# Designing a minibinder against cytidylate kinase

Target, cytidylate kinase from the Terrabacteria group: MHITITGNLGSGKSTICKILEDKYGFEIYSTGKVQRELARQMNMTTLEMNQLMCSDHKYDNMIDDTTARISRENPDKNIIFDSRLAWHFVEKSFKVFLAVDLNVAAERVMNDNRGTEEQYSSLEEAKEKLYMRAQTENVRYKDIYNLEYFDYSNYNLVVESTYSSPELIASTIMKEAKDYYALVADNHGQMVQTTRVLLSPKSLYKDEIGNEEADILKDKISVYEKAKERWDANLVDANLPEVKIIAEKNGDSYKILSGLEDVKAAREAGIPFLFTTLNNQ

Starting binder: MEGLTVEEKKMVILNTMEDPAKQEEALDIALEALDATKDREDRKRLLKYYMILADFYDSGDFNQ

Predicted complex (target, then binder):
Amino acid sequence: MHITITGNLGSGKSTICKILEDKYGFEIYSTGKVQRELARQMNMTTLEMNQLMCSDHKYDNMIDDTTARISRENPDKNIIFDSRLAWHFVEKSFKVFLAVDLNVAAERVMNDNRGTEEQYSSLEEAKEKLYMRAQTENVRYKDIYNLEYFDYSNYNLVVESTYSSPELIASTIMKEAKDYYALVADNHGQMVQTTRVLLSPKSLYKDEIGNEEADILKDKISVYEKAKERWDANLVDANLPEVKIIAEKNGDSYKILSGLEDVKAAREAGIPFLFTTLNNQ
Amino acid sequence: MEGLTVEEKKMVILNTMEDPAKQEEALDIALEALDATKDREDRKRLLKYYMILADFYDSGDFNQ
Repeated sequence: MHITITGNLGSGKSTICKILEDKYGFEIYSTGKVQRELARQMNMTTLEMNQLMCSDHKYDNMIDDTTARISRENPDKNIIFDSRLAWHFVEKSFKVFLAVDLNVAAERVMNDNRGTEEQYSSLEEAKEKLYMRAQTENVRYKDIYNLEYFDYSNYNLVVESTYSSPELIASTIMKEAKDYYALVADNHGQMVQTTRVLLSPKSLYKDEIGNEEADILKDKISVYEKAKERWDANLVDANLPEVKIIAEKNGDSYKILSGLEDVKAAREAGIPFLFTTLNNQ
Repeated sequence: MEGLTVEEKKMVILNTMEDPAKQEEALDIALEALDATKDREDRKRLLKYYMILADFYDSGDFNQ
């Protein structure tokens, strides 16, 4: 199976991809790996390939074309494509977007000790740079490719990484991918245009839940606590109540239109994800 | 950046890929090159090289 994974810096994408490689046997293709493999095939260094791309416009699409070709030529391999727009270029893939809260992303980026000279001076500076990069890139994607990068309908799965471990997110991606490719098999091998959005109750509802309200919700909280005790990434939503969570996304916040008591109860019980319908995506 | 040809702007972007310690600065330089470019086809060409840089930075291809 082929999976494309995209998401903003600080989403945990690299760690999740590594787990999918090590634990689930996927081969990872980043843009750098595609470039290095193409350079090797052409008997060039990456420096020589960059000089070649600079020399003539006909080479401008080489990396994207190679990424798509790797997918077409290897239909029976388990491959993860780790690049921002691989979901657009790799037609036959399960398309994953990693959503993350901007504050958490900024903290993760500041704590990364690998970018030696380009350290952020504050959390606010890191947040501003991440925000500005995301907005600038989205404008450019629309201008050049006519794409809305933050339109969740582009993807088969949107999963939030803010409050969950990389291991849980990786196993959730695997469960959703297996279910998706079962749908593809039932659809005579044709790719299906479906989107599932899995959000943390902590992101869906951020306000305090007082002791009085928690007491009113106690029976519903108990239902979710029991479901959490049996939590298995292979059964992500199998033990949850059948309730529709409907929300509107406004930046990093949500307005809950349906299922608010269930969102609150799931948060109090520590449920990692709720399947959510976003009316404005 | 205003006096540079598209070829010179591509070269500036691609040369910054050879210094992993300056990858964040390289992205800012590439954005300046894009914003200084009025011709739509030249902007499309430069955007592809910005995207290669952005992917390298996001995946940690230099910093891993």

All structures and binding effects here are model predictions, and experiments might show something different.

## The helical face of the binder

What does L14G+L47H do to the starting design?

Prediction: The mutant ranks worse, so the start remains the current lead. In the binder's first helix, L14 rests against target N50 and C54, whereas glycine only grazes N50. In the third helix, H47 keeps the leucine's contacts with target R140 and I144 and adds Y141. Lost packing, a helix loosened by glycine, or a polar ring beside target I144 could each be responsible.

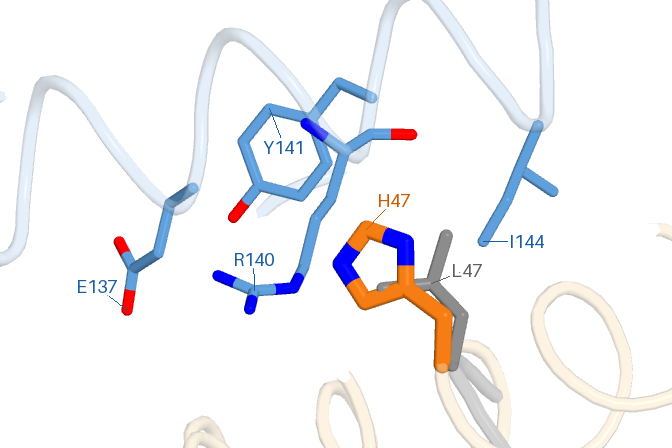
Binder L47H near target E137, R140, Y141 and I144, with the old side chain in gray, the new one in orange and target residues in blue. In every panel, a dashed line is a polar contact in that particular model; the text follows the consensus of the predictions, so the two can differ.

How does K48Y, in the binder's third helix, fare?

Prediction: The modelled interface deteriorates, and lysine stays. Binder K48 lies against target D60 and hydrogen-bonds to N61. Tyrosine touches target D60, N61 and D64 and bonds to the backbone of I63. Its wider reach may not make up for removing a positive charge from this acidic patch.

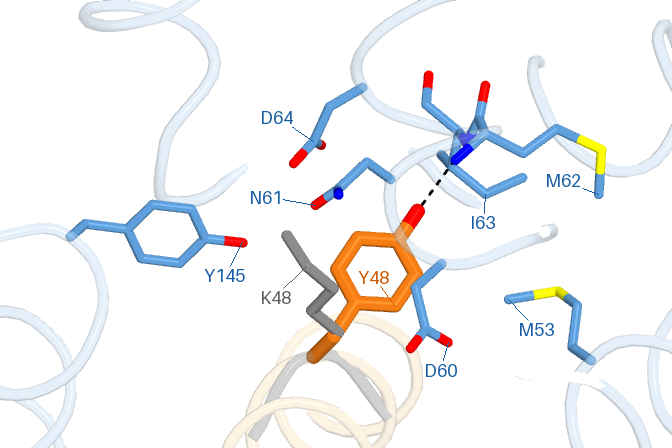
Binder K48Y with target residues including D60, N61, I63 and D64.

What happens with K10Q+Y50H?

Prediction: Predicted affinity decreases, and neither replacement is kept. In the first helix, binder Q10 still touches target C54 but lacks the lysine's hydrogen bond to H57 and salt bridge to D60. In the third, binder H50 stays against target E137 without the tyrosine's hydrogen bond, perhaps because it is shorter. Binder R40 also loses its salt bridge to target D143, so no single loss can take the blame.

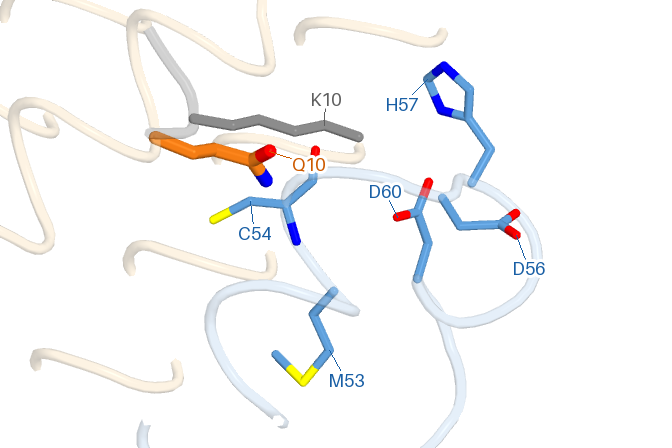
Binder K10Q with target residues including C54, H57 and D60.

Does E7D, in the binder's first helix, make a difference?

Prediction: The ranking is about the same, and the current lead keeps E7. Both acidic side chains only brush target C54 and H57, so shortening this one probably has little to disturb.

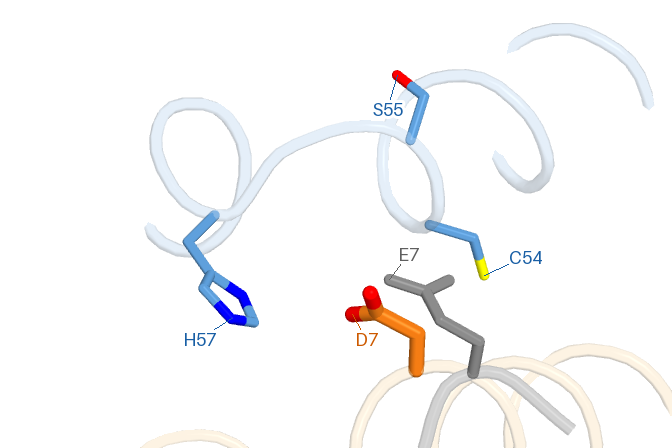
Binder E7D beside target C54, S55 and H57.

What is the effect of L27F+R45Q?

Prediction: This pair ranks worse and is set aside. In the second helix, binder F27 settles against target R133, which leucine hardly reaches. In the third, binder Q45 touches target H57 and D60 but loses the arginine's hydrogen bond to H57. Removing a positive charge near target D60 may again be costly, though the two replacements are not tested separately.

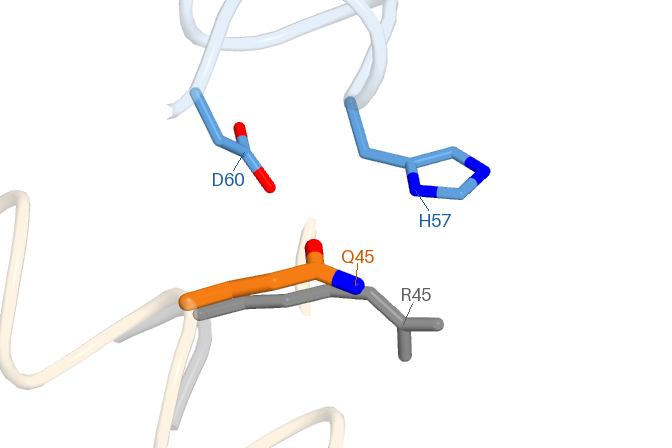
Binder R45Q beside target H57 and D60.

## Around the binder's terminal loop and helices

What follows from D61H, in the binder's terminal loop?

Prediction: Predicted affinity is essentially unchanged, and aspartate stays. Binder D61 hydrogen-bonds to target S30 and the backbone of G32 and forms a salt bridge with R36, while histidine makes only glancing contact with R36. Elsewhere, binder L47 gains packing against target Y141 and Y145. That might compensate, but the contacts do not clearly explain the result.

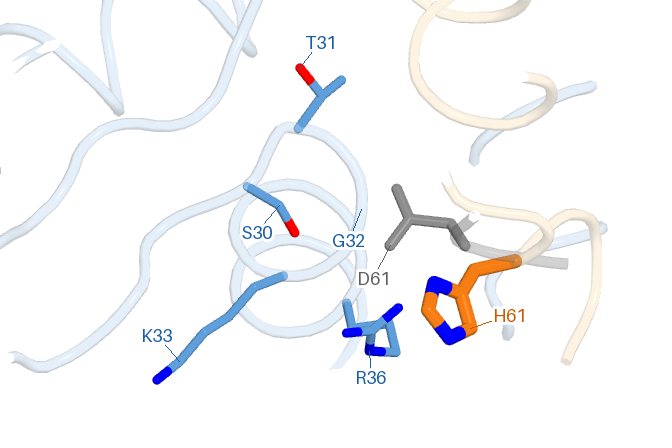
Binder D61H with target residues including S30, G32 and R36.

How does K10M+L34V compare with the current lead?

Prediction: The modelled interface improves, and this mutant becomes the current lead. Binder M10 keeps the contact with target C54 while giving up the lysine's bonds to H57 and D60. In the second helix, binder V34 sits against target R140, which leucine scarcely meets. Binder E7 and L14 also gain contacts with target S55 and Q51, respectively.

Closer packing may outweigh the lost polar bonds, although neither replacement can be credited alone. The binder's hydrogen bonds from E18 to target N50 and from Y49 to the target M53 backbone disappear here, as in several poorer mutants, so they seem dispensable.

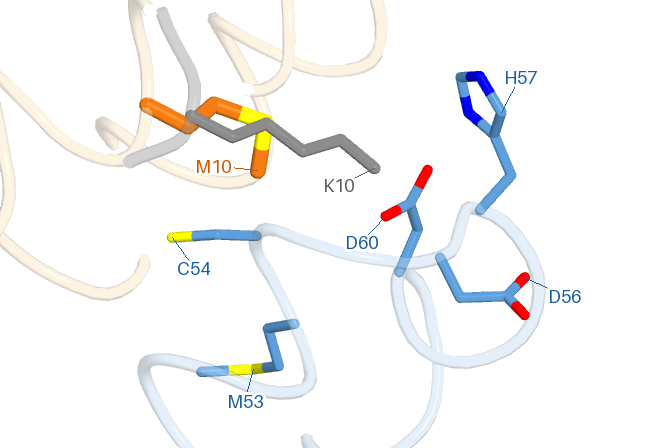
Binder K10M with target residues including C54, H57 and D60.

What does D61E do in the binder's loop?

Prediction: Predicted affinity increases, and E61 joins M10 and V34 in the current lead. Just before this replacement, binder D61 bonds to target S30 and R36 but no longer lies against G32. Glutamate keeps both bonds and adds the G32 contact, while binder M11 picks up target Q51. The extra methylene probably lets the acid reach its partners while lying closer to the surface.

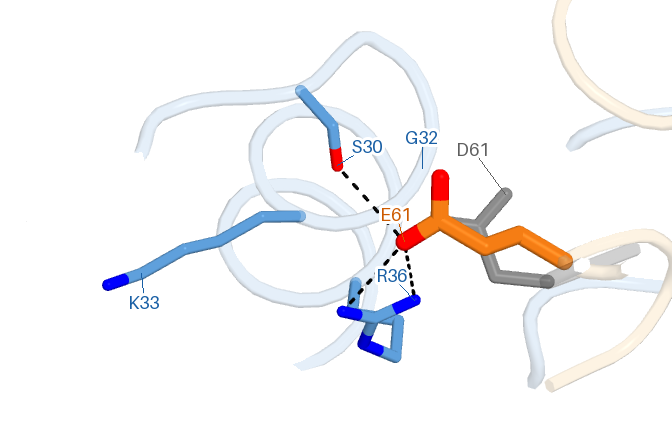
Binder D61E beside target S30, G32, K33 and R36.

## The target surface from S30 to R36

How does F56L, late in the binder's third helix, turn out?

Prediction: It ranks better and is carried into the current lead. Binder F56 spreads across target T31, G32 and Q35, whereas leucine touches only T31. Nearby, binder D58 gains contact with target L9. A smaller hydrophobic side chain may let this end of the helix seat more comfortably, even though it covers less of the target itself.

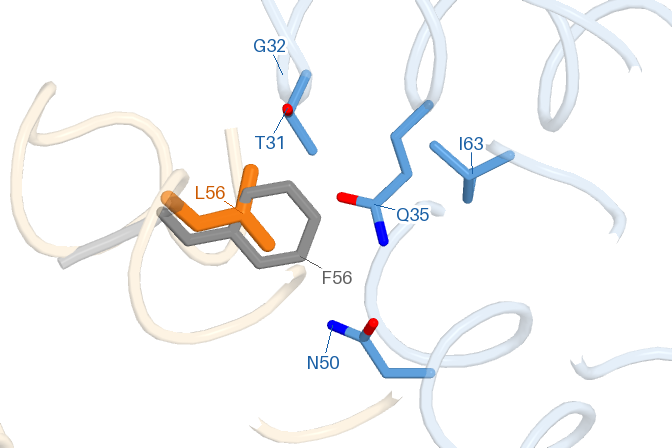
Binder F56L with target residues including T31, G32 and Q35.

What comes of L56F+N63F?

Prediction: The modelled interface deteriorates sharply, and the current lead stands. Binder F56 meets target G32 and Q35 in place of T31. In the loop, binder F63 only skims the target, much as asparagine does. Binder Y49 loses its hold on target N50 and M53, and binder D58 leaves target L9. A ring at position 56 may displace the helix, but N63F could share the blame.

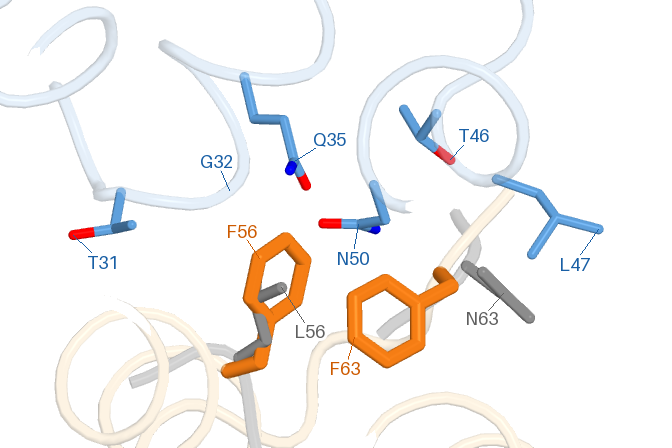
Binder L56F+N63F with target T31, G32, Q35, T46, L47 and N50.

Where does E61H rank?

Prediction: It ranks far worse, so glutamate stays. Histidine gives up the hydrogen bond to target S30, the packing against G32 and the salt bridge with R36, and binder Y49 slips off target M53. Since histidine is tolerated here in the starting design, the value of the acid seems to depend on its length and on the rest of the binder.

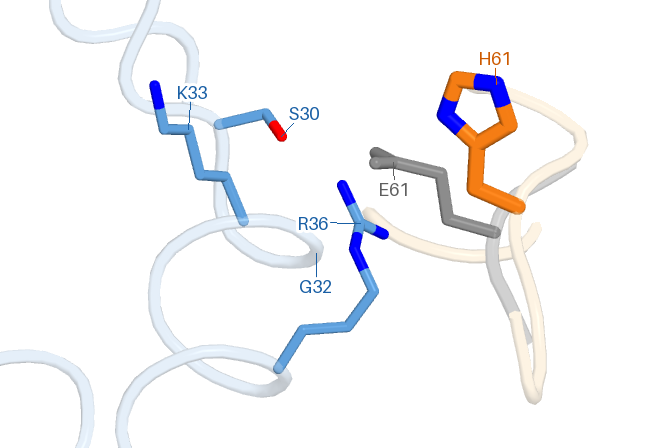
Binder E61H beside target S30, G32, K33 and R36.

How does the interface respond to L56Y?

Prediction: Predicted affinity decreases steeply, and leucine is retained. Tyrosine keeps target T31, adds G32 and Q35, and hydrogen-bonds to Q35. However, binder Y49 loses its contacts with target N50 and M53, and binder D55 loses packing against target R84. As with phenylalanine, an aromatic ring appears to gain local contacts at the expense of the wider fit.

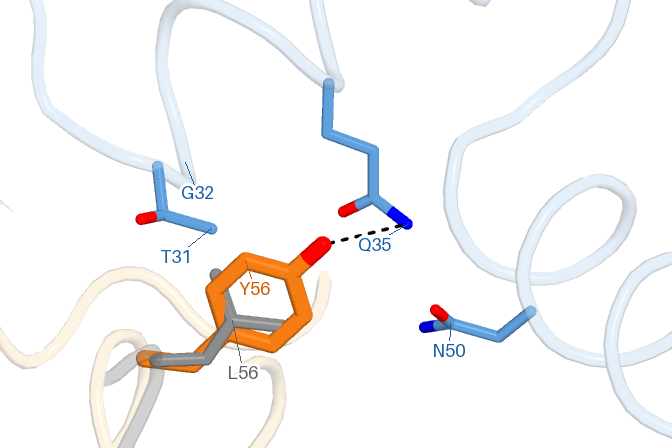
Binder L56Y beside target T31, G32, Q35 and N50.

## The target surface from E118 to I144

What changes with R40Y, early in the binder's third helix?

Prediction: The ranking hardly moves, and R40 stays. Arginine forms a salt bridge with target D143 and bonds to its backbone. Tyrosine instead leans on target I144 and bonds to that residue's backbone, plausibly an even trade.

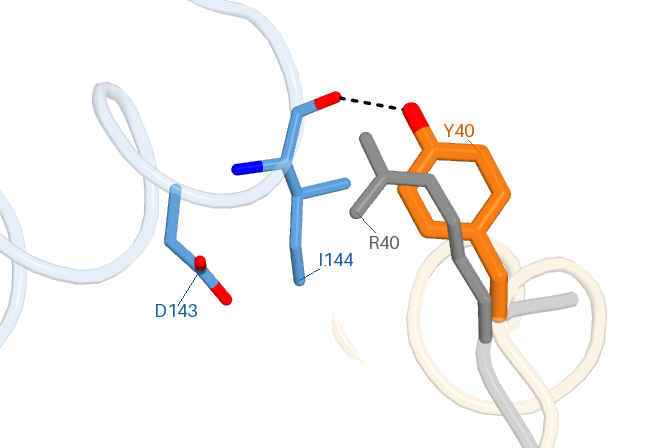
Binder R40Y beside target D143 and I144.

What about E24F, in the binder's second helix?

Prediction: Predicted affinity holds about level, and the replacement is not adopted. Binder E24 is only just in reach of target K129. Phenylalanine lies against target E118, K129 and R133, and its backbone hydrogen-bonds to R133. These flexible, charged side chains may offer a hydrophobic ring little real burial.

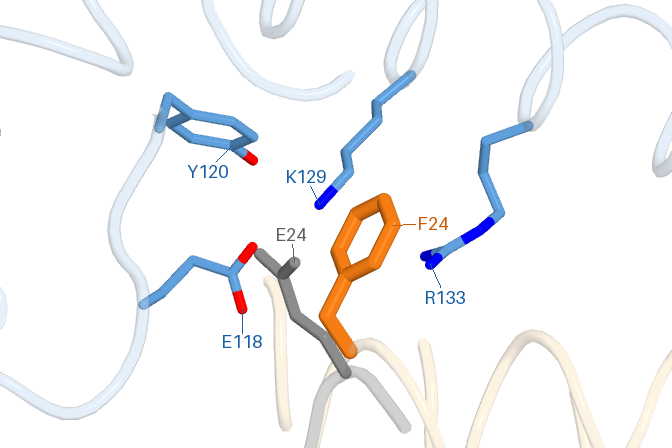
Binder E24F beside target E118, Y120, K129 and R133.

## The whole interface

The best design overall carries K10M+L34V+F56L+D61E. It ranks far better than the start, and its interface is predicted with confidence.

Final binder: MEGLTVEEKMMVILNTMEDPAKQEEALDIALEAVDATKDREDRKRLLKYYMILADLYDSGEFNQ

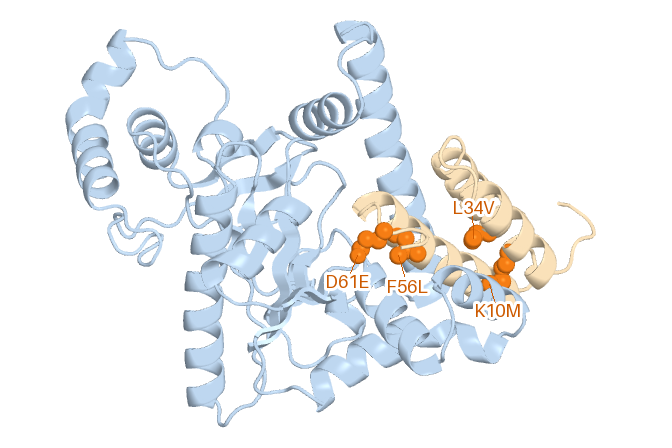
The final complex, with the target in pale blue, the binder in pale orange and the side chains that differ from the start as orange spheres.

The predictions favor an interface carried by the binder's third helix. Binder L47, M51 and I52 supply hydrophobic packing against target residues including I63, L85, Y141 and I144. Around them, binder R45 and K48 bring positive charge to target D60 and N61, binder Y50 bonds to target E137, and binder D55 and D58 pair with target R84. Binder Y49 rests on target M53, a contact missing from every mutant that ranks far worse. Several of these positions are never varied, so their roles are inferred from the structure alone.

The clearest modelled preferences are for a compact hydrophobic leucine at binder position 56, a glutamate at 61 that reaches target S30, G32 and R36, and lysine over tyrosine at 48. Binder M10 and V34 are favored as a pair, while positions 7, 24 and 40 tolerate the alternatives tried.

The predictions argue against aromatic rings at binder position 56 and against replacing E61 with histidine. Less firmly, because the replacements come in pairs, they disfavor L14G+L47H, K10Q+Y50H and L27F+R45Q as guides to individual side chains. Across the series, suitable size and charge appear to matter more than how much of the target a single residue touches.